Client: The target is a bacterial glyoxalase, with this sequence: MLTDSKVMANIPAADLERARRFYADKLGLEPTDENPGGLFYTTAGGTSFHLYETDQAGKAGHTIAQFHVADVRKEVDDLGTKGISFEHYDMPGVTWDGDVAGMGDAGHAAWFKDSEDNILCIDDMVPA

The starting antibody Fv is: VH: QITLKESGPTLVKPTQTLTLTCTFSGFSADELYFHVSWIRQPPGKALEWLASIHSFIPNQYNPSLKSRLTVTKDTSKNQVVLTMTNMDPVDTATYYCARLRLTEDRYWGQGTLVTVSS VL: DIQMTQSPSSLSTSVGDRVTITCRASQDIYSYLAWYQQKPGKAPKLLIYDATKLKSGVASRFSGSGSGTDFTFTISSLQPEDVATYFCQQSKSYPLTFGQGTKLEIK

Structure prediction before any mutation:
Amino acid sequence: MLTDSKVMANIPAADLERARRFYADKLGLEPTDENPGGLFYTTAGGTSFHLYETDQAGKAGHTIAQFHVADVRKEVDDLGTKGISFEHYDMPGVTWDGDVAGMGDAGHAAWFKDSEDNILCIDDMVPA
Amino acid sequence: QITLKESGPTLVKPTQTLTLTCTFSGFSADELYFHVSWIRQPPGKALEWLASIHSFIPNQYNPSLKSRLTVTKDTSKNQVVLTMTNMDPVDTATYYCARLRLTEDRYWGQGTLVTVSS
Amino acid sequence: DIQMTQSPSSLSTSVGDRVTITCRASQDIYSYLAWYQQKPGKAPKLLIYDATKLKSGVASRFSGSGSGTDFTFTISSLQPEDVATYFCQQSKSYPLTFGQGTKLEIK
Repeated sequence: MLTDSKVMANIPAADLERARRFYADKLGLEPTDENPGGLFYTTAGGTSFHLYETDQAGKAGHTIAQFHVADVRKEVDDLGTKGISFEHYDMPGVTWDGDVAGMGDAGHAAWFKDSEDNILCIDDMVPA
Repeated sequence: QITLKESGPTLVKPTQTLTLTCTFSGFSADELYFHVSWIRQPPGKALEWLASIHSFIPNQYNPSLKSRLTVTKDTSKNQVVLTMTNMDPVDTATYYCARLRLTEDRYWGQGTLVTVSS
Repeated sequence: DIQMTQSPSSLSTSVGDRVTITCRASQDIYSYLAWYQQKPGKAPKLLIYDATKLKSGVASRFSGSGSGTDFTFTISSLQPEDVATYFCQQSKSYPLTFGQGTKLEIK
């Protein structure tokens, strides 16, 4: 049964070295291990993902990974100083304050693309 | 305080099978990105990578030695075991186990000299 | 397989001199290169990782540079305790491969 298993997200990259540079320079993330065609990341928050090389990067058309943060506005500002541009989507029930989406009482979110055109999200909607 | 230590026979006769055990502490065999490698160094010669055991991909083996090598993990004992069949005098070397991560998080055992002779 | 060619194979120089050792990879390994120091009877000691990054606690006289296929390891001012064999290791792809080493001596 998978209830005893560990799960890890796979983030695709068309150019693995370009993606490594983006995650380091823009997101402050360095890999902790490697295998053929992939890099492994463990965040200080204790979760992990696998950045792997494939020609399927950027083709999902939806959010593929989400980072839970304490303060969405602060992270948007910090990422903006690194040159990240944020995405806007026309979604029912969402009110925009600059690059930050208000999700009513649920909290806040923001979206951006990585160097591989994958859609990433940051939010503060994880219960404490 | 990550440590690794190699143990096993120091003298092996030609054609015998070598079994070496790496016992480690300061990290768990079931950590998410487990990566332990075996490397050897013949006297006065370059280091040669033998095998790696990983969490998420098949075990990796040096292609020139692949048919002779098996690496296994015993999570309950925090051990990795290397088995190398059909030993020959040219396999005389110091054998190391190491935790080799992409970062500076790299730790080597002290090594164990294995001599192959009649 | 990625071959690592290291030069020189040995080097004898004076305390205080600048030491330069090179590694060339047979294929692009980007920055996936480490430099190790090994003294007789001891396990290798990591000095430089990711081609240019100094391991915490390693003396600042050690440095690494280069990317792609050409890499350089430098000791800015040789000290007596730096007598050892130095070698590079690539981690871009399996099989992991090592340079043959440079034996550094003081004349």

Where does it sit?

Consultant: Across the strand from Thr32 to Asn35, reaching a hydrophobic patch at Met8 and Phe40 and a helix bearing Glu17 and Arg20. All structures and binding changes here are computed predictions, not measurements. Antibody residues carry H: or L: for heavy or light chain, target residues have no prefix, and numbering is sequential along each chain.

Client: What does H:His35Arg/H:Thr103Ile do?

Consultant: The calculation strongly disfavors it. In the starting design, our incumbent, H:His35 in CDR-H1 hydrogen-bonds to Asp33, while H:Thr103 in CDR-H3 rests against Thr32. The candidate cannot be placed reliably on the target, and neither mutation can be blamed alone.

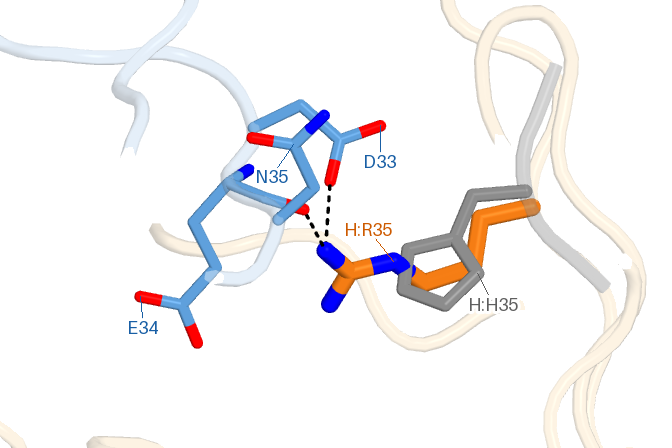
H:His35Arg beside Asp33, Glu34 and Asn35, with the old side chain gray, the new one orange and target residues blue. The close-ups each come from a single predicted structure, whose polar contacts are dashed; the text counts only contacts that most of the models share.

Client: And H:Asp30Pro?

Consultant: It is predicted to weaken binding. H:Asp30 hydrogen-bonds to Lys6 through its backbone. Proline lacks an amide hydrogen and restricts loop shape, so it may disturb that arrangement, though the modelled complex is too uncertain to tell.

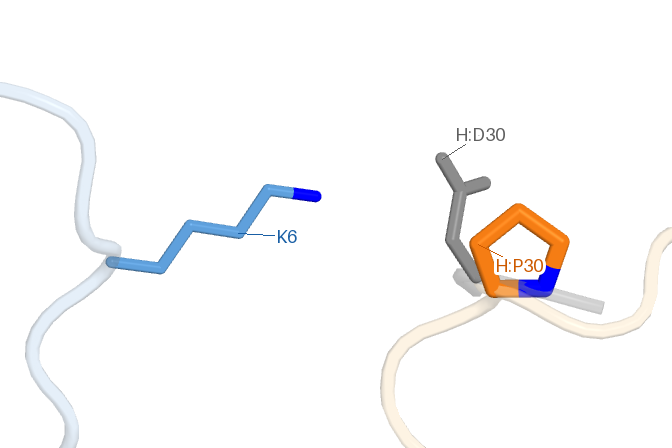
H:Asp30Pro near Lys6.

Client: What about H:Asp30Thr/H:Tyr33Arg?

Consultant: This pair is heavily disfavored by the calculation. H:Tyr33 lies against Met8, Phe40 and Ser48 and hydrogen-bonds to the Phe49 backbone. A charge may suit that largely nonpolar patch poorly, but no dependable structure emerges, and the Lys6 partner changes too.

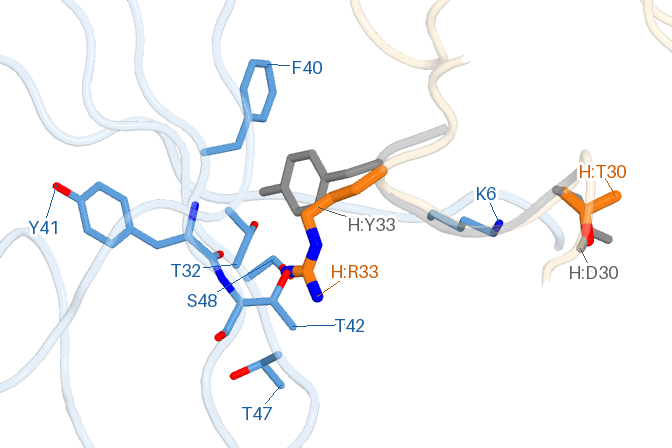
H:Asp30Thr/H:Tyr33Arg overlaid on the incumbent's pose, near Lys6, Phe40 and Ser48.

Client: How does H:Phe56Ile fare?

Consultant: Binding is predicted to weaken. This CDR-H2 ring covers Met8 and Phe40. Isoleucine is smaller and branches near the backbone, so it may reach them less well, although its placement is unresolved.

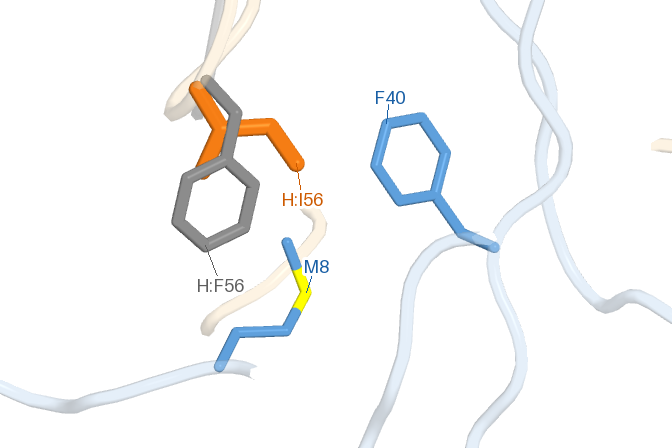
H:Phe56Ile with Met8 and Phe40.

Client: What happens with H:His35Lys?

Consultant: Predicted binding is about the same, so the incumbent stays. Lysine replaces histidine's hydrogen bond and packing at Asp33 with salt bridges to Asp33 and Glu34. The cost of stripping water from those charges may cancel their attraction.

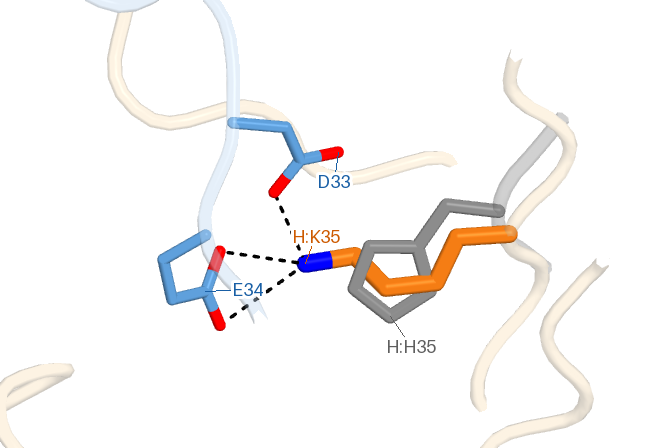
H:His35Lys with Asp33 and Glu34.

Client: And H:His54Ile?

Consultant: The calculation is indifferent, and the mutation is not kept. Either side chain at this CDR-H2 position only grazes Glu34. Nearby H:Ile57 picks up contact with Pro36, without evident benefit.

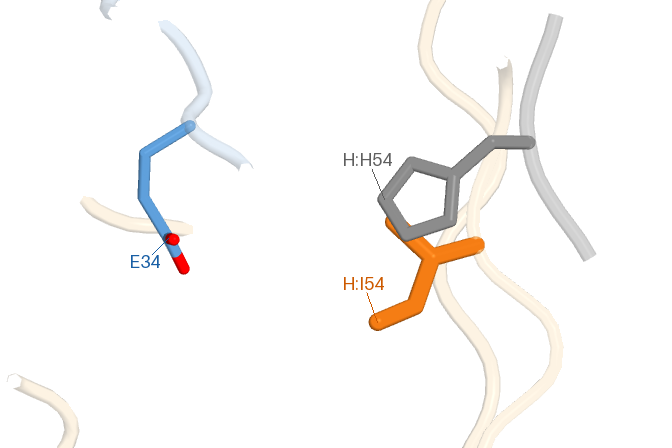
H:His54Ile next to Glu34.

Client: What about H:Tyr33Met/H:Ile57Thr?

Consultant: It is favored by the calculation and becomes the incumbent. Methionine keeps only Phe40 among tyrosine's partners, while threonine retains Asn35 and adds Pro36. Elsewhere, H:Leu32 meets Met8, H:Gln60 meets Pro36, and L:Tyr94 hydrogen-bonds to Glu34. Smaller side chains may let the surrounding loops settle closer, but the credit belongs to the pair.

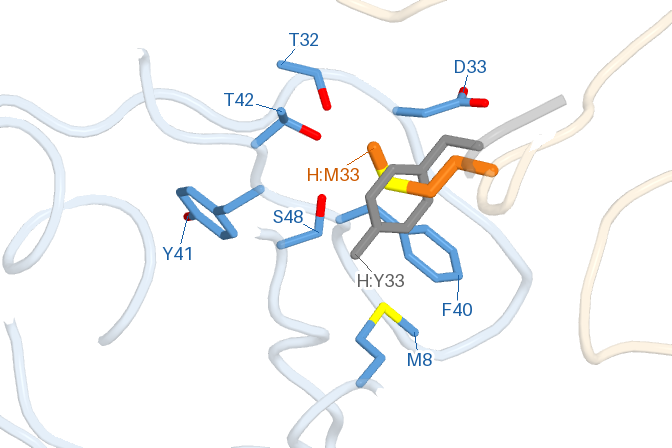
H:Tyr33Met amid Met8, Phe40 and Ser48.

Client: On that background, what does H:His54Phe do?

Consultant: It leaves predicted binding essentially unchanged. H:His54 now hydrogen-bonds to the Glu34 backbone and leans on Asn35. Phenylalanine gives up the bond but touches both Asn35 and Pro36, apparently an even trade. Histidine stays.

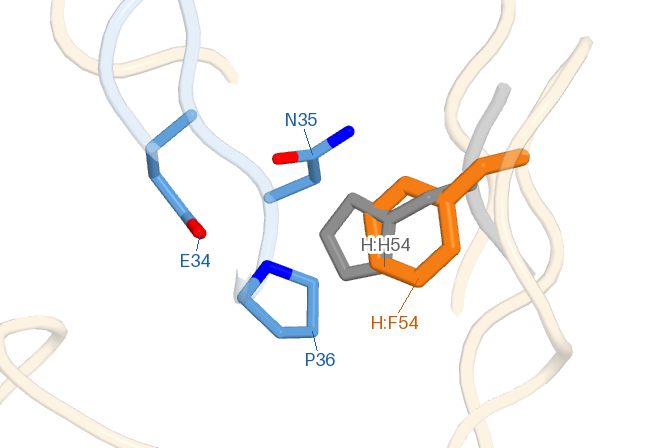
H:His54Phe alongside Glu34, Asn35 and Pro36.

Client: And H:Met33Ile?

Consultant: This mutation is predicted to strengthen binding and is carried forward. Where methionine contacts just Phe40, isoleucine also fits against Met8 and Asp33. Its stiffer, branched shape probably fills the space between the hydrophobic patch and the strand more snugly.

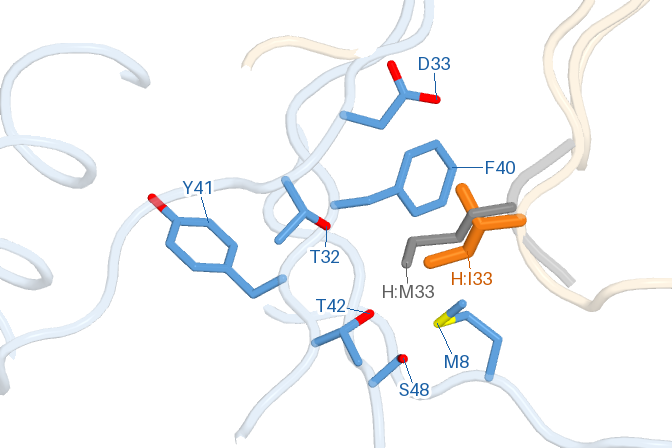
H:Met33Ile among Met8, Asp33 and Phe40.

Client: How does H:Phe56Leu compare?

Consultant: It comes out level in the calculation, so phenylalanine remains. Leucine preserves the packing against Met8 and Phe40, although H:His54 loses its packing with Asn35 and H:Thr57 with Pro36. An aromatic ring therefore seems dispensable. Leucine may fit better than isoleucine because it branches farther out, but those candidates have different backgrounds.

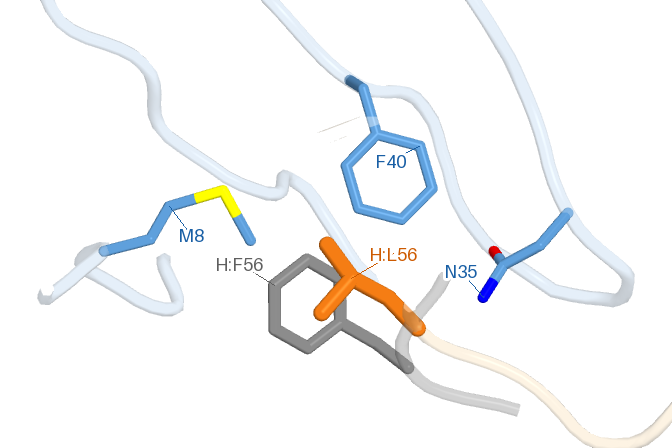
H:Phe56Leu with Met8, Asn35 and Phe40.

Client: What about H:Ile33Glu/H:Phe56Val?

Consultant: The calculation disfavors it. Glutamate keeps Phe40 and hydrogen-bonds to Thr32 and Thr42, but gives up Met8 and Asp33. Valine loses Phe40 and only brushes Met8 and Asn35, while H:Leu32 also leaves Met8. The new polar bonds seemingly cannot repay the lost hydrophobic cover, though each mutation's share is unknown.

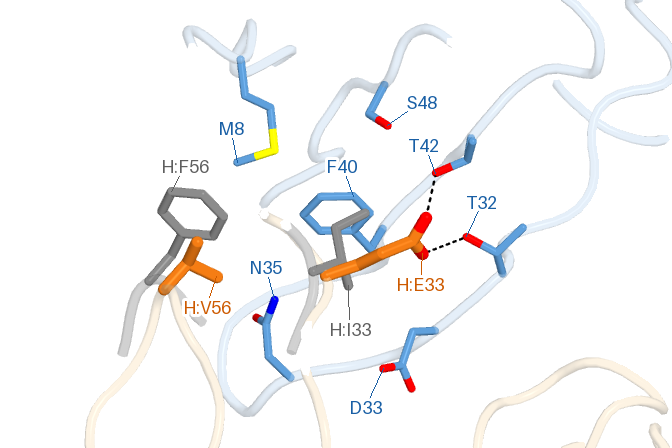
H:Ile33Glu/H:Phe56Val near Met8, Thr32, Phe40 and Thr42.

Client: And H:Thr103Gln?

Consultant: Binding is predicted to strengthen, making this the incumbent. Threonine simply rests on Thr32, whereas the longer glutamine reaches the Pro31 backbone with a hydrogen bond. H:Leu102 takes over the Thr32 packing, and Asn35 gains a bond from H:His54 and contact with L:Tyr94, although H:Thr57 leaves Pro36. The benefit plausibly comes from adding polar anchors while Thr32 stays covered.

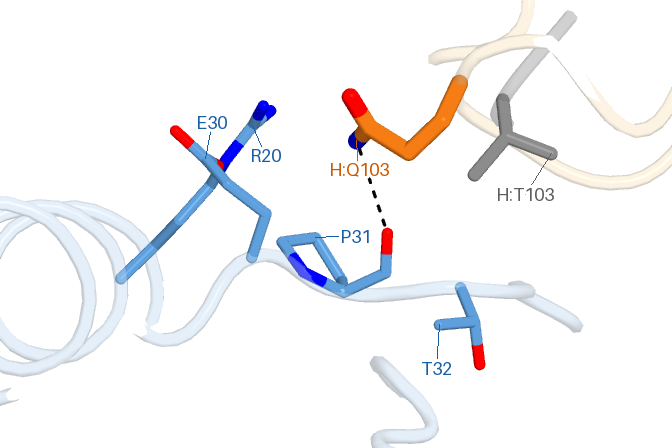
H:Thr103Gln beside Glu30, Pro31 and Thr32.

Client: What does H:Gln60Leu/L:Tyr32His do?

Consultant: It is predicted to weaken binding greatly. Leucine still touches Pro36. In CDR-L1, histidine retains tyrosine's hydrogen bonds to Glu17 and Arg20 but no longer reaches Leu39. Asn35 also loses its H:His54 bond and L:Tyr94 contact. These losses may contribute, but they do not clearly explain so large a drop or single out either mutation.

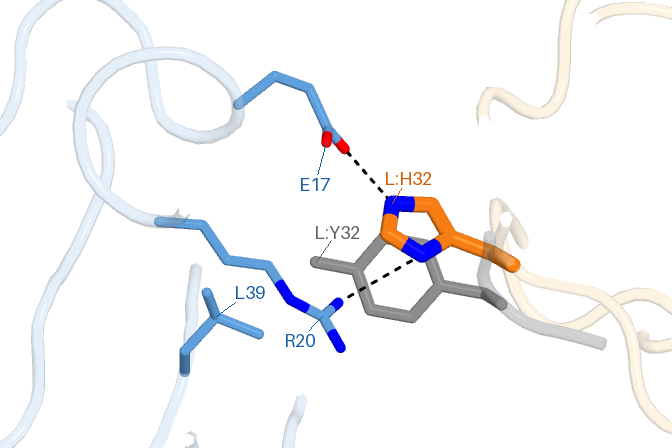
L:Tyr32His with Glu17, Arg20 and Leu39.

Client: How about H:Ile33Val/L:Ser31Arg?

Consultant: That candidate is sharply disfavored by the calculation. Valine, a carbon shorter, keeps Asp33 and Phe40 but misses Met8. L:Ser31 only skims Arg20, and arginine there finds no lasting partner, perhaps through charge repulsion. L:Tyr30 shifts from Glu17 to Arg21, and L:Tyr32 loses Leu39. Either the patch or the helix could account for the decline.

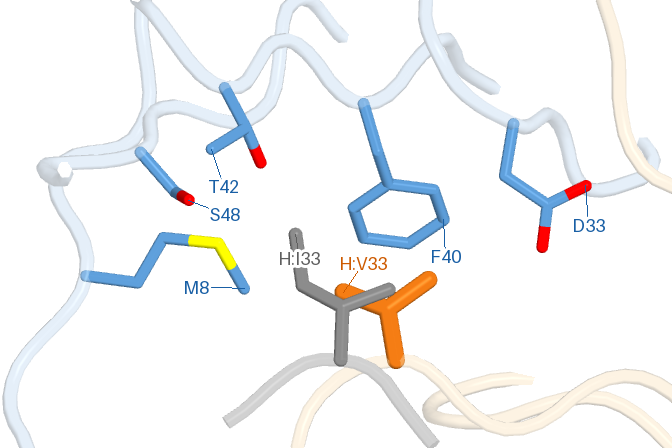
H:Ile33Val facing Met8, Asp33 and Phe40.

Client: And H:Leu32Tyr?

Consultant: Weaker binding is predicted. Tyrosine keeps leucine's contacts with Lys6 and Met8, adds Ser48, and hydrogen-bonds to the Val7 and Met8 backbones. However, H:Asp30 loses its bond to Lys6, and H:His54 and H:Ser55 lose theirs to Asn35. The larger ring may gain local contacts by displacing its neighbors.

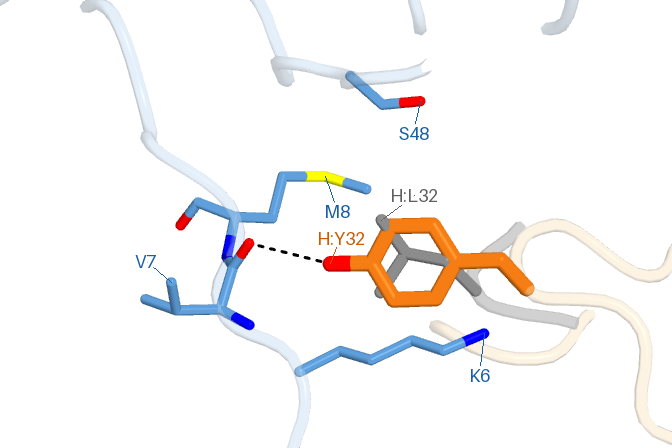
H:Leu32Tyr with Lys6, Val7, Met8 and Ser48.

Client: Which design comes out best overall?

Consultant: The one carrying H:Tyr33Ile/H:Ile57Thr/H:Thr103Gln, which is strongly favored over the start and has a confidently modelled interface. Its sequence is: VH: QITLKESGPTLVKPTQTLTLTCTFSGFSADELIFHVSWIRQPPGKALEWLASIHSFTPNQYNPSLKSRLTVTKDTSKNQVVLTMTNMDPVDTATYYCARLRLQEDRYWGQGTLVTVSS VL: DIQMTQSPSSLSTSVGDRVTITCRASQDIYSYLAWYQQKPGKAPKLLIYDATKLKSGVASRFSGSGSGTDFTFTISSLQPEDVATYFCQQSKSYPLTFGQGTKLEIK

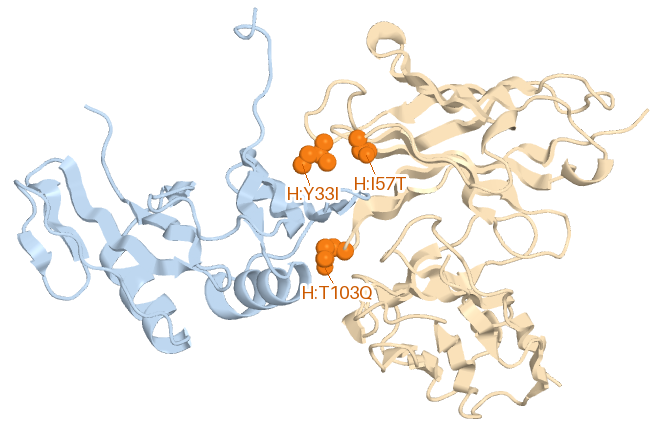
The final complex, with the target pale blue, the antibody pale orange and the H:Tyr33Ile/H:Ile57Thr/H:Thr103Gln side chains as orange spheres.

Client: So what does this target want from a binder?

Consultant: The predictions favor well-fitted hydrophobic cover over Met8 and Phe40, supplied by H:Leu32, H:Ile33 and H:Phe56, with leucine tolerated in place of that phenylalanine. Along the strand they favor polar partners: H:Gln103 for the Pro31 backbone, H:His35 and H:Arg101 for Asp33, L:Tyr94 for Glu34, and H:His54 for Asn35, with H:Leu102 and H:Thr57 packed alongside. At the helix, the preferred model keeps L:Tyr32 spanning Glu17, Arg20 and nearby Leu39, while L:Asp50 pairs with Arg20 and L:Lys53 with Glu30.

They argue against H:Asp30Pro, H:Phe56Ile and the added bulk of H:Leu32Tyr. Less certainly, because the mutations come paired, they discourage charging or shortening H:Ile33, shrinking L:Tyr32, and placing arginine near Arg20. Extra salt bridges or hydrogen bonds do not guarantee a predicted gain, so each must be weighed against the contacts it displaces.